# Substitutions in an antibody Fv against a bacterial acylphosphatase

The target is an acylphosphatase from Microbacteriaceae.

Target sequence: MKRVHIIVTGTVQGVGFRYATKAEAERLGVTGWVRNVGSDRVEAEVQGDDDRVDEMQRWLQHGPPYAAVERINVGDAAIVDGEERFRILRTE

Starting antibody, heavy chain then light chain, each numbered sequentially from its first residue: VH: QVQLVQSGAEVKKPGSSVKVSCKASGGSFIRYIIGWVRQAPGQGLEWVGSVIPVIGPANYARKFQGRVTITADKSSNIAYMELTSLRFEDTAVYYCARENDNVADPDDDDNDEDTEVWGQGTTVTVSS VL: QSALTQPPSASGSPGQSVTISCTGTYNDNDPYVFHSWYQQHAGKVPKLMIFEGEPADSGVPDRFSGSKSGNTASLTVSGLQAEDEADYYCSSISFGKFVEVFGGGTKLTVL

Predicted structure:
Amino acid sequence: MKRVHIIVTGTVQGVGFRYATKAEAERLGVTGWVRNVGSDRVEAEVQGDDDRVDEMQRWLQHGPPYAAVERINVGDAAIVDGEERFRILRTE
Amino acid sequence: QVQLVQSGAEVKKPGSSVKVSCKASGGSFIRYIIGWVRQAPGQGLEWVGSVIPVIGPANYARKFQGRVTITADKSSNIAYMELTSLRFEDTAVYYCARENDNVADPDDDDNDEDTEVWGQGTTVTVSS
Amino acid sequence: QSALTQPPSASGSPGQSVTISCTGTYNDNDPYVFHSWYQQHAGKVPKLMIFEGEPADSGVPDRFSGSKSGNTASLTVSGLQAEDEADYYCSSISFGKFVEVFGGGTKLTVL
Repeated sequence: MKRVHIIVTGTVQGVGFRYATKAEAERLGVTGWVRNVGSDRVEAEVQGDDDRVDEMQRWLQHGPPYAAVERINVGDAAIVDGEERFRILRTE
Repeated sequence: QVQLVQSGAEVKKPGSSVKVSCKASGGSFIRYIIGWVRQAPGQGLEWVGSVIPVIGPANYARKFQGRVTITADKSSNIAYMELTSLRFEDTAVYYCARENDNVADPDDDDNDEDTEVWGQGTTVTVSS
Repeated sequence: QSALTQPPSASGSPGQSVTISCTGTYNDNDPYVFHSWYQQHAGKVPKLMIFEGEPADSGVPDRFSGSKSGNTASLTVSGLQAEDEADYYCSSISFGKFVEVFGGGTKLTVL
């Protein structure tokens, strides 16, 4: 089990990115959250089995069909005990 | 708070065109889906089309393809829907909406900026 | 996919639960199809209540909930109150094809 912090930069807002991220997270059985940041970024934390988190991270490099990801930054994050769902948080 | 204010009611003859405007105040269109939905008297909601300003081109319901044009002016925060070759059955209230590609977490009482917002509606009456 | 089917009416007494169904053929090539429920009181603009089974914002009462199974989305209104009397519309939106469709609507009556 691991948790990662991810920032996706590009044409990633207004294209369904956050809801597509939640749908993919639910399909993979990972928990965490996603939100818009500023005007050109999506920020997420993803937690689950290592192979599932890796798969989620690979999906985030491309996103939904209308997204154009220019850059992705990934770092480690501390495990959150008892996290049971994937949420969409308010924009920052 | 974001408000969407639409242009006033219009009475049109069959075969003519109408262009409805939708202006955002207190917020922006740029990163949201701008949708157009109509409701004929006594009828349900019907999607007309939408534009995502960061992508550019709008998409339309098949029944309106060729008769509708939806645009958004990013600098003025005004969206437009133009419907041509008007028919009697186009009589309806036309709504614009600033739709989010997400909804806020319900546990956060302060997250109003991503809330879906609807305009007041524009009544278009087609009569001879 | 072109249509979402809802029952034209539903009813319940105060305090009861009512479930409204919404059935449609979704494009199985499109993993980015999302479902919504709107409430419209007579003479008012529609309000988004449920998106993908979750309340749309903090202003949506907890008694409104959504679920999905296969090609059917459901809206449940528990603890029914008089102010819940309204028209309810399901909607689906595809970000893969960028199309949206509404169901025909359900008139909910509180007895």

Every structure and every verdict on binding below is inferred by computation, and none has been measured.

## Heavy-chain Arg31→Tyr / light-chain Tyr32→Trp

Q: The starting antibody is the first reference. Its heavy-chain Arg31, in CDR-H1, lightly contacts target Gln13, Gly14 and Thr91. Its light-chain Tyr32, in CDR-L1, lies against target Ala20, Trp59 and Pro65 and hydrogen-bonds to Trp59. Does the Arg31→Tyr / Tyr32→Trp variant hold on to the target more tightly?

A: Seemingly not; its predicted grip loosens, and the reference stays. The model does not place the variant reliably, so no new contacts can be read. Tryptophan keeps an aromatic ring but is bulkier than tyrosine and lacks its hydroxyl, which may matter here. The two substitutions are not separated.

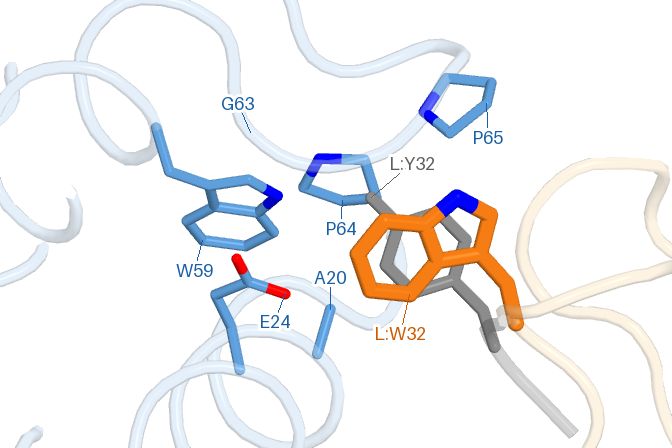
Light-chain Tyr32→Trp, with the old side chain in gray, the new one in orange and target residues Ala20, Glu24, Trp59, Gly63, Pro64 and Pro65 in blue. Throughout, dashed lines are the polar contacts of just the one model drawn; the description keeps to bonds found in a majority of the models.

## Light-chain Tyr32→Gly / light-chain Gly96→Arg

Q: Tyr32 has the contacts just described. Light-chain Gly96, in CDR-L3, only grazes target Pro65 and Tyr66. Is Tyr32→Gly / Gly96→Arg likely to be harmful to binding?

A: Yes, likely harmful, according to the prediction, so the reference is unchanged. Again the modelled placement is too uncertain to give contacts. Glycine removes the whole aromatic side chain at position 32, a plausible cause, but the new arginine could contribute too.

## Heavy-chain Asp108→Glu / heavy-chain Asn111→Ala

Q: Both residues sit in CDR-H3. Asp108 rests against target Arg90, and Asn111 touches the same arginine slightly. In the computational model, does Asp108→Glu / Asn111→Ala tighten or loosen the complex with the target?

A: Neither; the modelled complex is about as strong as before, and the reference stays. Glu108 forms a salt bridge with target Arg87 and leans on Leu89, while Ala111 has no lasting contact. Elsewhere, heavy-chain Arg31 gains contact with Gln13 and heavy-chain Val103 loses its contact with Tyr19. Glutamate preserves the negative charge, which probably helps it find an arginine partner.

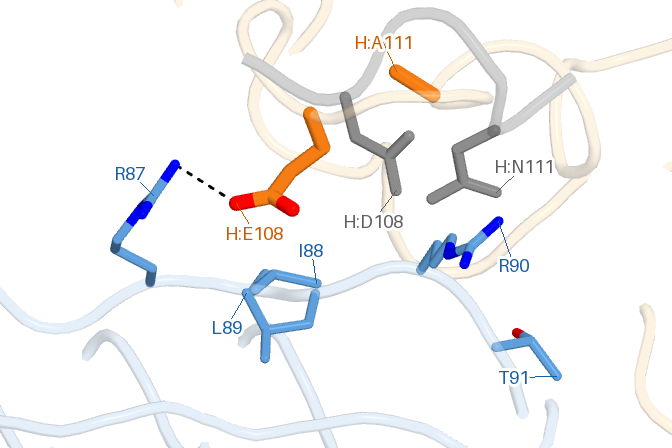
Heavy-chain Asp108→Glu and Asn111→Ala, with target residues Arg87, Ile88, Leu89, Arg90 and Thr91.

## Heavy-chain Asn100→Thr

Q: Asn100, in CDR-H3, makes only slight contact with target Arg18 in the reference. I would appreciate it if you could let me know whether the Asn100→Thr substitution tends to improve or spoil binding to the target.

A: It seems to do neither in the prediction, and the reference is kept. Thr100 has no steady contact with the target, and the neighboring Asp101 loses a hydrogen bond to the backbone of Val15. One small polar residue replaces another where little contact existed, so a small effect is unsurprising.

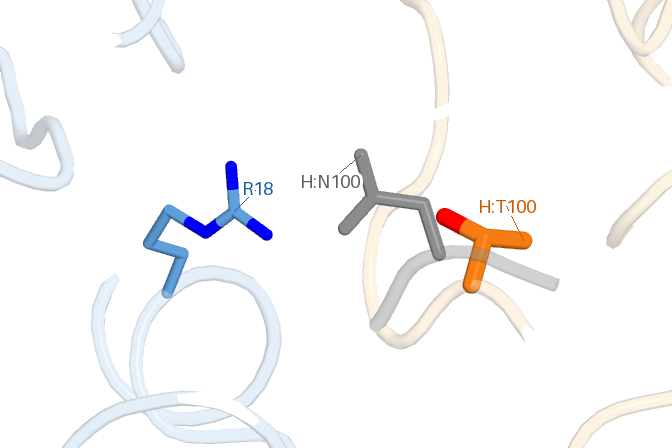
Heavy-chain Asn100→Thr, with target residue Arg18.

## Heavy-chain Asp107→His

Q: Asp107, in CDR-H3, forms a salt bridge with target Arg85. Does Asp107→His leave binding intact?

A: Yes, essentially untouched as far as the model can tell; the reference remains. His107 only skims Arg85. Heavy-chain Arg31 gains contact with Gln13 and light-chain Phe95 with Tyr19, while heavy-chain Asn102 loses its hydrogen bond to Arg18. Heavy-chain Asp105 also pairs with Arg85, and that second negative charge may cover for the lost one.

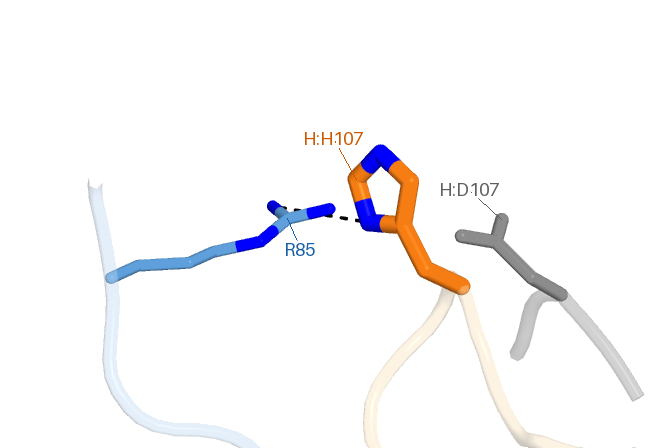
Heavy-chain Asp107→His, with target residue Arg85.

## Heavy-chain Ile52→Val / heavy-chain Val54→Asp

Q: In CDR-H2, Ile52 sits against target Gly14, and Val54 lightly contacts Thr11, Gln13 and Val15. Would you kindly tell me whether the Ile52→Val / Val54→Asp variant is a gain or a loss for binding, in your view?

A: Seemingly neither; the prediction is a wash, and the reference stands. Val52 keeps a faint contact with Gly14, Asp54 has no steady one, and light-chain Phe98 now reaches Val15. The original contacts are modest, so their weakening may cost little.

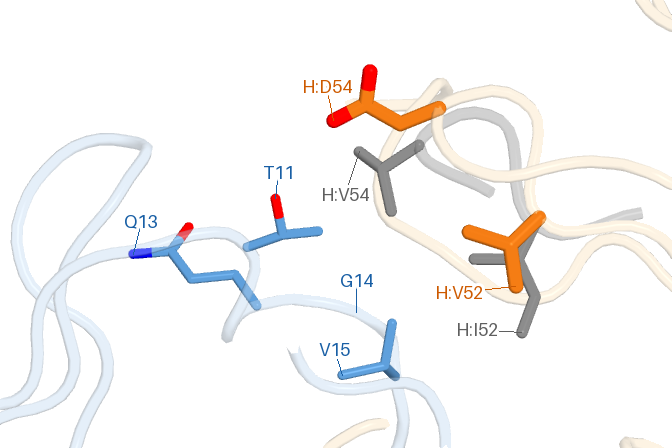
Heavy-chain Ile52→Val and Val54→Asp, with target residues Thr11, Gln13, Gly14 and Val15.

## Heavy-chain Glu113→Asp / light-chain Tyr32→Phe

Q: Glu113, in CDR-H3, makes marginal contact with target Thr91. Light-chain Tyr32 still touches Ala20, Trp59 and Pro65, with its hydrogen bond to Trp59. Does the Glu113→Asp / Tyr32→Phe variant hold on to the target more tightly?

A: Seemingly not; its predicted grip loosens, and the reference is retained. The model gives no dependable arrangement of the new side chains. Phenylalanine keeps the ring but lacks the hydroxyl, so loss of polarity may be part of the cause. The change at Glu113 cannot be excluded.

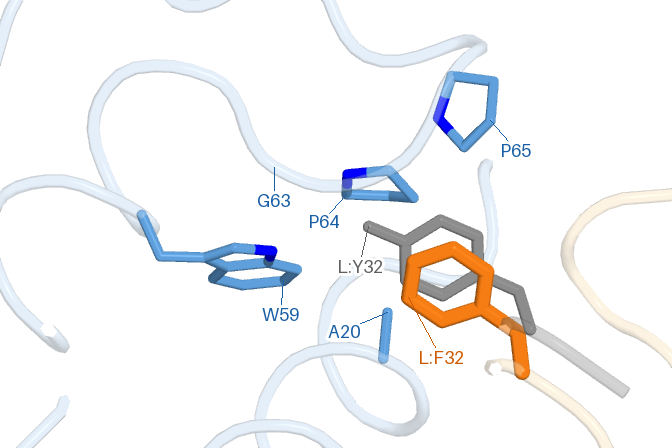
Light-chain Tyr32→Phe, with target residues Ala20, Trp59, Gly63, Pro64 and Pro65.

## Light-chain Tyr32→Gly

Q: The same tyrosine, with the same contacts to Ala20, Trp59 and Pro65, is now replaced on its own. Is Tyr32→Gly likely to be harmful to binding?

A: Yes, likely harmful by the model's estimate, and the reference does not change. The variant's placement is not trustworthy enough to list contacts. With nothing else altered, the predicted loss belongs to this position. Glycine has no side chain to replace the aromatic and polar contacts, which is the likely reason.

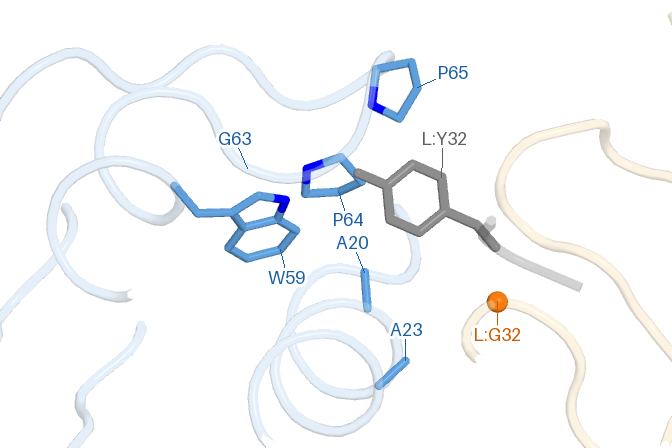
Light-chain Tyr32→Gly, with target residues Ala20, Ala23, Trp59, Gly63, Pro64 and Pro65.

## Heavy-chain Asn102→Gly / light-chain Lys97→Thr

Q: Asn102, in CDR-H3, hydrogen-bonds to target Arg18 and lies against Arg18, Tyr19 and Ile88. Light-chain Lys97, in CDR-L3, has no steady contact. In the computational model, does Asn102→Gly / Lys97→Thr tighten or loosen the complex with the target?

A: It tightens the modelled complex by a large margin, and both substitutions pass into the new reference. Gly102 hydrogen-bonds to Arg18 through its own backbone, and Thr97 brushes Tyr66. Heavy-chain Arg31 now contacts and hydrogen-bonds to Gln13, and Asp101 gains a backbone-to-backbone hydrogen bond with Tyr19; Ile52 loses Gly14. Glycine's small size may let the loop settle closer, but the share due to Thr97 is unknown.

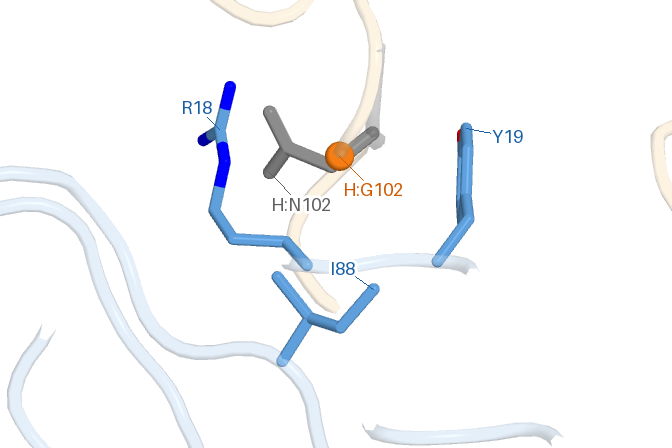
Heavy-chain Asn102→Gly, with target residues Arg18, Tyr19 and Ile88.

## Heavy-chain Asp101→Ser / light-chain Tyr32→Ser

Q: In the new reference, heavy-chain Asp101, in CDR-H3, forms a salt bridge with target Arg18, hydrogen bonds to the backbone of Gly14, Val15, Gly16 and Phe17, and a backbone-to-backbone hydrogen bond with Tyr19. It also rests on Gly14 and Gly16. Light-chain Tyr32 keeps its contacts with Ala20, Trp59 and Pro65. I would appreciate it if you could let me know whether the Asp101→Ser / Tyr32→Ser substitution tends to improve or spoil binding to the target.

A: It tends to spoil it, and the predicted loss is large; the reference stays. No reliable contacts emerge for either serine. Serine carries no charge to pair with Arg18 and no aromatic ring for the light-chain site. Either loss could matter, and this design does not apportion them.

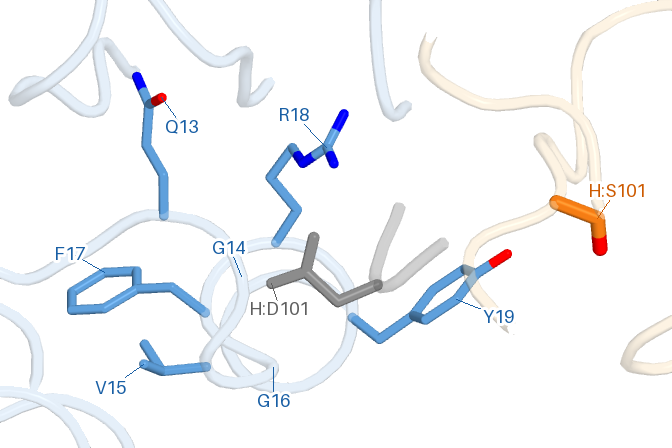
Heavy-chain Asp101→Ser, laid onto the earlier design's pose, with target residues Gln13, Gly14, Val15, Gly16, Phe17, Arg18 and Tyr19.

## Heavy-chain Asp101→Ser / light-chain Thr97→Ile

Q: Asp101 has the same dense set of contacts, and light-chain Thr97 only brushes target Tyr66. Does Asp101→Ser / Thr97→Ile leave binding intact?

A: No, it impairs predicted binding severely, and the reference holds. The modelled placement is again unreliable. Losing the negative charge opposite Arg18 is a plausible reason, now seen with a different partner substitution, though Asp101→Ser is still not tested alone.

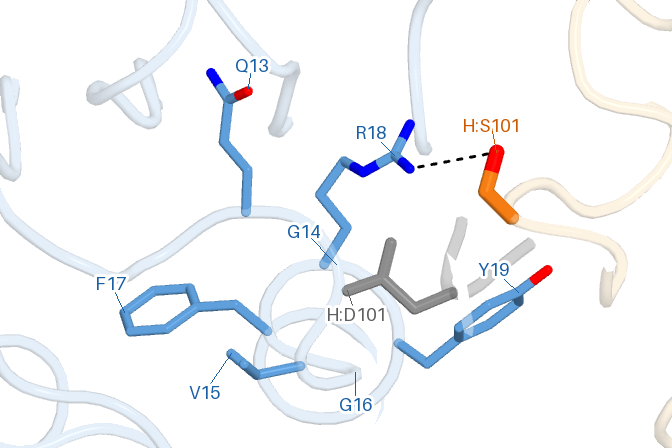
Heavy-chain Asp101→Ser, with target residues Gln13, Gly14, Val15, Gly16, Phe17, Arg18 and Tyr19.

## Heavy-chain Thr115→Lys

Q: Thr115, near the end of CDR-H3, has no steady contact with the target. Would you kindly tell me whether the Thr115→Lys variant is a gain or a loss for binding, in your view?

A: Seemingly a gain in the prediction, and Lys115 joins the reference. The lysine itself touches nothing on the target. Elsewhere, heavy-chain Asn111 hydrogen-bonds to the backbone of Thr91, Asp114 reaches Arg90 and light-chain Tyr32 reaches Pro64. Against that, Gly102 loses its hydrogen bond to Arg18, and Ala104 loses Leu89 and Arg90. This mixed exchange does not explain the gain.

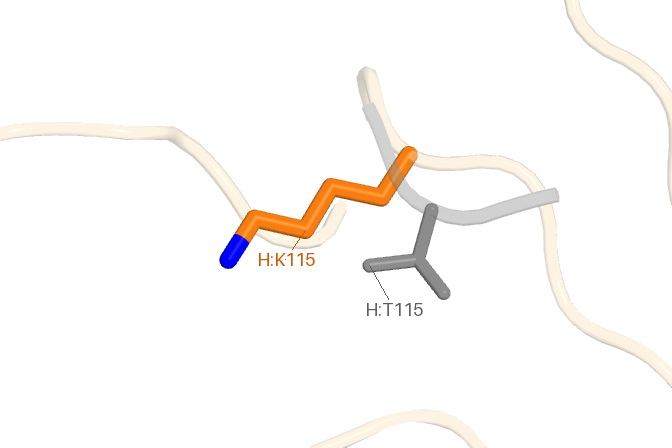
Heavy-chain Thr115→Lys, where no target residue is close enough to be drawn.

## Heavy-chain Gly102→Leu

Q: Gly102 now makes only light contact with target Arg18, Tyr19 and Ile88. Does the Gly102→Leu variant hold on to the target more tightly?

A: Seemingly not; its predicted grip loosens greatly, and the reference keeps Gly102. Leu102 covers Arg18, Tyr19 and Ile88 more fully, yet neighbors lose out: Arg31 and Asp101 lose backbone-to-backbone hydrogen bonds with Gly14 and Tyr19, and Val103 leaves Tyr19. The larger side chain probably disturbs the loop more than its own contacts repay.

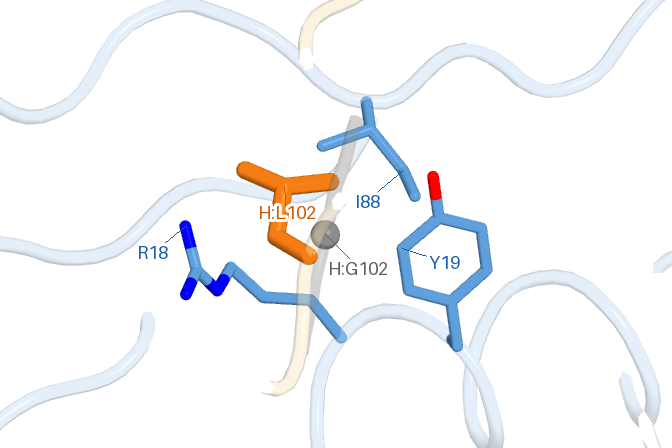
Heavy-chain Gly102→Leu, with target residues Arg18, Tyr19 and Ile88.

## Heavy-chain Asp105→Tyr / light-chain Phe98→Tyr

Q: Asp105, in CDR-H3, forms a salt bridge with target Arg85, lies on Arg87 and shares a backbone-to-backbone hydrogen bond with Ile88. Light-chain Phe98, in CDR-L3, sits against Tyr66. Is Asp105→Tyr / Phe98→Tyr likely to be harmful to binding?

A: No, likely neutral, the model suggests, and the reference is unchanged. Tyr105 gives up the salt bridge but keeps the other two contacts. Tyr98 touches Val15 and Tyr66 and hydrogen-bonds to the backbone of Val15. Heavy-chain Ile52 gains Tyr66, Ala104 gains Leu89 and Arg90, and light-chain Tyr32 loses Pro64. The new contacts may offset the lost charge pairing.

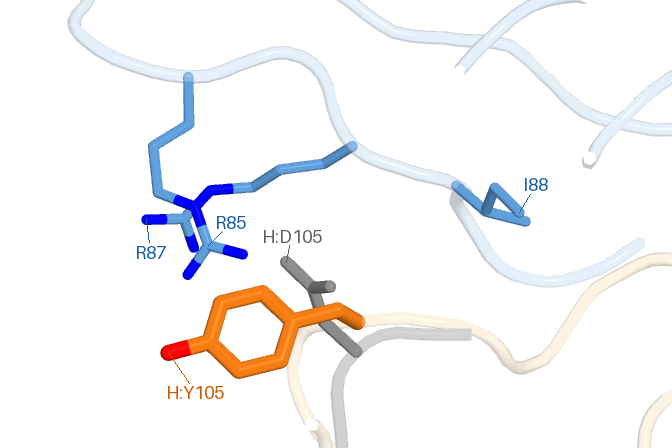
Heavy-chain Asp105→Tyr, with target residues Arg85, Arg87 and Ile88.

## Heavy-chain Gly102→Asp / light-chain Phe95→Tyr

Q: Gly102 touches Arg18, Tyr19 and Ile88 lightly, while light-chain Phe95, in CDR-L3, rests on target Gly16 and Tyr19. In the computational model, does Gly102→Asp / Phe95→Tyr tighten or loosen the complex with the target?

A: It loosens the modelled complex severely, so the reference stays. Asp102 gains fuller contact with all three residues and a hydrogen bond to the backbone of Tyr19; Tyr95 keeps only Gly16. Light-chain Glu52 gains Tyr19, but Asp101 loses hydrogen bonds to Phe17 and Tyr19, and Val103 loses one to Tyr19. Even a negative charge near Arg18 does not rescue the design, perhaps because a side chain at 102 crowds the loop. Tyr95 may share the blame.

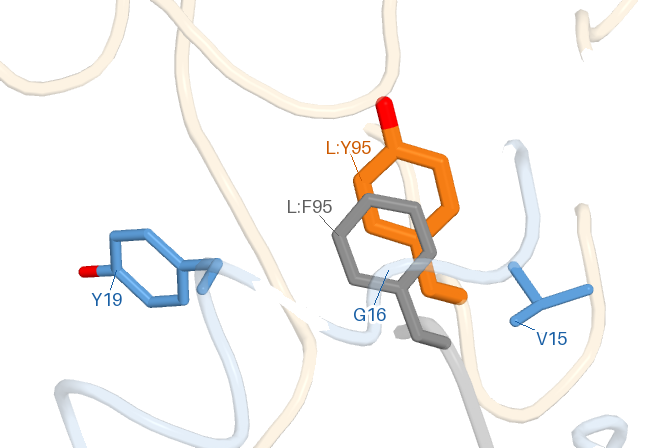
Light-chain Phe95→Tyr, with target residues Val15, Gly16 and Tyr19.

## Heavy-chain Gly102→Phe

Q: The same glycine, with its light contacts to Arg18, Tyr19 and Ile88, is replaced alone by an aromatic residue. I would appreciate it if you could let me know whether the Gly102→Phe substitution tends to improve or spoil binding to the target.

A: It tends to spoil it, with a large predicted loss, and Gly102 remains in the reference. Phe102 lies on all three target residues, and light-chain Glu52 gains Tyr19. However, Asn100 loses its hydrogen bond to Arg18, Asp114 its salt bridge with Arg18, and Asp101 its backbone pairing with Tyr19. Bulk again seems to cost more than it brings.

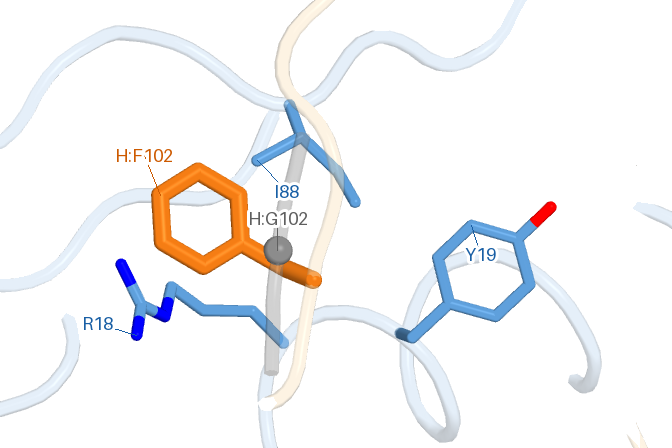
Heavy-chain Gly102→Phe, with target residues Arg18, Tyr19 and Ile88.

## Heavy-chain Arg31→Asn

Q: Arg31, in CDR-H1, now rests on target Gln13, shares a backbone-to-backbone hydrogen bond with Gly14 and hydrogen-bonds to the backbone of Gly38. Does Arg31→Asn leave binding intact?

A: Yes, and the model expects it to improve binding; Asn31 enters the reference. It keeps the contacts with Gln13 and Gly14, adds a hydrogen bond to Gln13, and bonds to the backbone of Ser39 instead of Gly38. Heavy-chain Ala104 also regains Arg90. A shorter, uncharged polar side chain may suit this polar loop surface better.

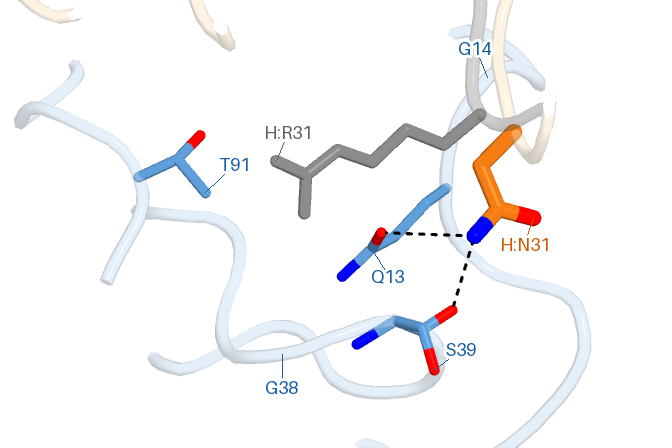
Heavy-chain Arg31→Asn, with target residues Gln13, Gly14, Gly38, Ser39 and Thr91.

## Heavy-chain Ala104→Pro / light-chain Phe34→Val

Q: Ala104, in CDR-H3, touches target Arg90. Light-chain Phe34, in CDR-L1, lies against Tyr19 and Ala23. Would you kindly tell me whether the Ala104→Pro / Phe34→Val variant is a gain or a loss for binding, in your view?

A: Seemingly a gain, by prediction, and both substitutions are carried forward. Pro104 covers Leu89 as well as Arg90; Val34 keeps Tyr19 but not Ala23. Light-chain Val33 gains a hydrogen bond to Tyr19 through its own backbone, and Glu52 contacts and hydrogen-bonds to Tyr19. In exchange, Asp101 loses the backbone of Gly14, and Val103 loses Tyr19. Proline's larger nonpolar surface may help, but the two substitutions are not separated.

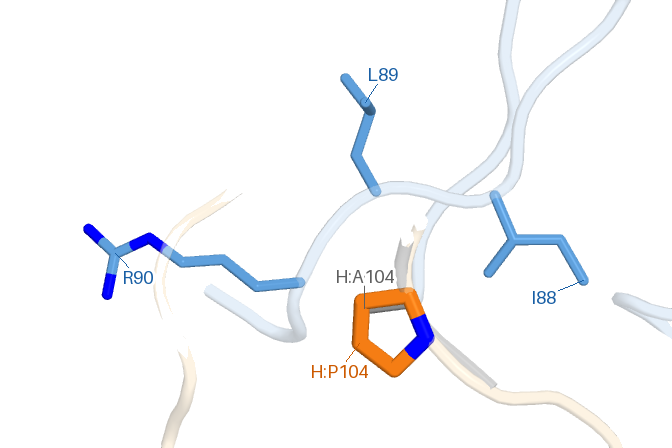
Heavy-chain Ala104→Pro, with target residues Ile88, Leu89 and Arg90.

## The resulting design

The last reference is the best design overall, predicted to bind far better than the start. It carries heavy-chain Arg31→Asn, Asn102→Gly, Ala104→Pro and Thr115→Lys, with light-chain Phe34→Val and Lys97→Thr.

Final antibody, heavy chain then light chain: VH: QVQLVQSGAEVKKPGSSVKVSCKASGGSFINYIIGWVRQAPGQGLEWVGSVIPVIGPANYARKFQGRVTITADKSSNIAYMELTSLRFEDTAVYYCARENDGVPDPDDDDNDEDKEVWGQGTTVTVSS VL: QSALTQPPSASGSPGQSVTISCTGTYNDNDPYVVHSWYQQHAGKVPKLMIFEGEPADSGVPDRFSGSKSGNTASLTVSGLQAEDEADYYCSSISFGTFVEVFGGGTKLTVL

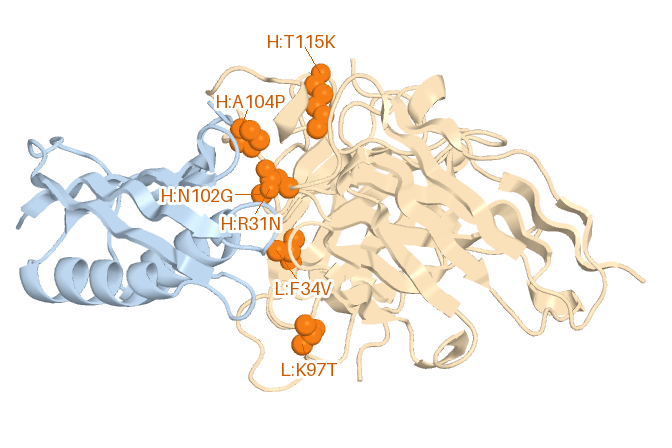
The whole final complex, with the target in pale blue, the binder in pale orange and the side chains that differ from the start shown as orange spheres.

## What this target wants from a binder

The predictions favor a CDR-H3 that brings negative charge to the target's arginines. Heavy-chain Asp101 looks most important: it pairs with Arg18 and hydrogen-bonds along the neighboring backbone, and both designs with serine there fare far worse, though each carries a second substitution. Asp114 also pairs with Arg18 in the final model, but is never varied. Asp105 and Asp107 both face Arg85, and each tolerates replacement, Asp105 only in a paired test. Glutamate serves at 108, also in a pair.

Heavy-chain position 102 favors glycine. Leucine and phenylalanine, each tested alone, add contact yet are predicted to be far worse, and aspartate fails alongside another substitution. More contact at one residue is therefore no guarantee of a better complex.

Light-chain position 32 favors tyrosine, beside Ala20 and Pro65. Glycine alone is predicted to be worse, and tryptophan, phenylalanine and serine all appear in weakened pairs. The aromatic ring and the hydroxyl may both count, although the hydrogen bond to Trp59 is absent from the final model.

At heavy-chain 31, a short polar asparagine is favored over arginine near Gln13 and Ser39. Proline at heavy-chain 104 and valine at light-chain 34 are favored only as a pair, against Leu89, Arg90 and Tyr19. Lysine at heavy-chain 115 is favored for reasons the contacts do not show.

The predictions advise against bulk at heavy-chain 102, loss of the charge at heavy-chain 101 and loss of the tyrosine at light-chain 32.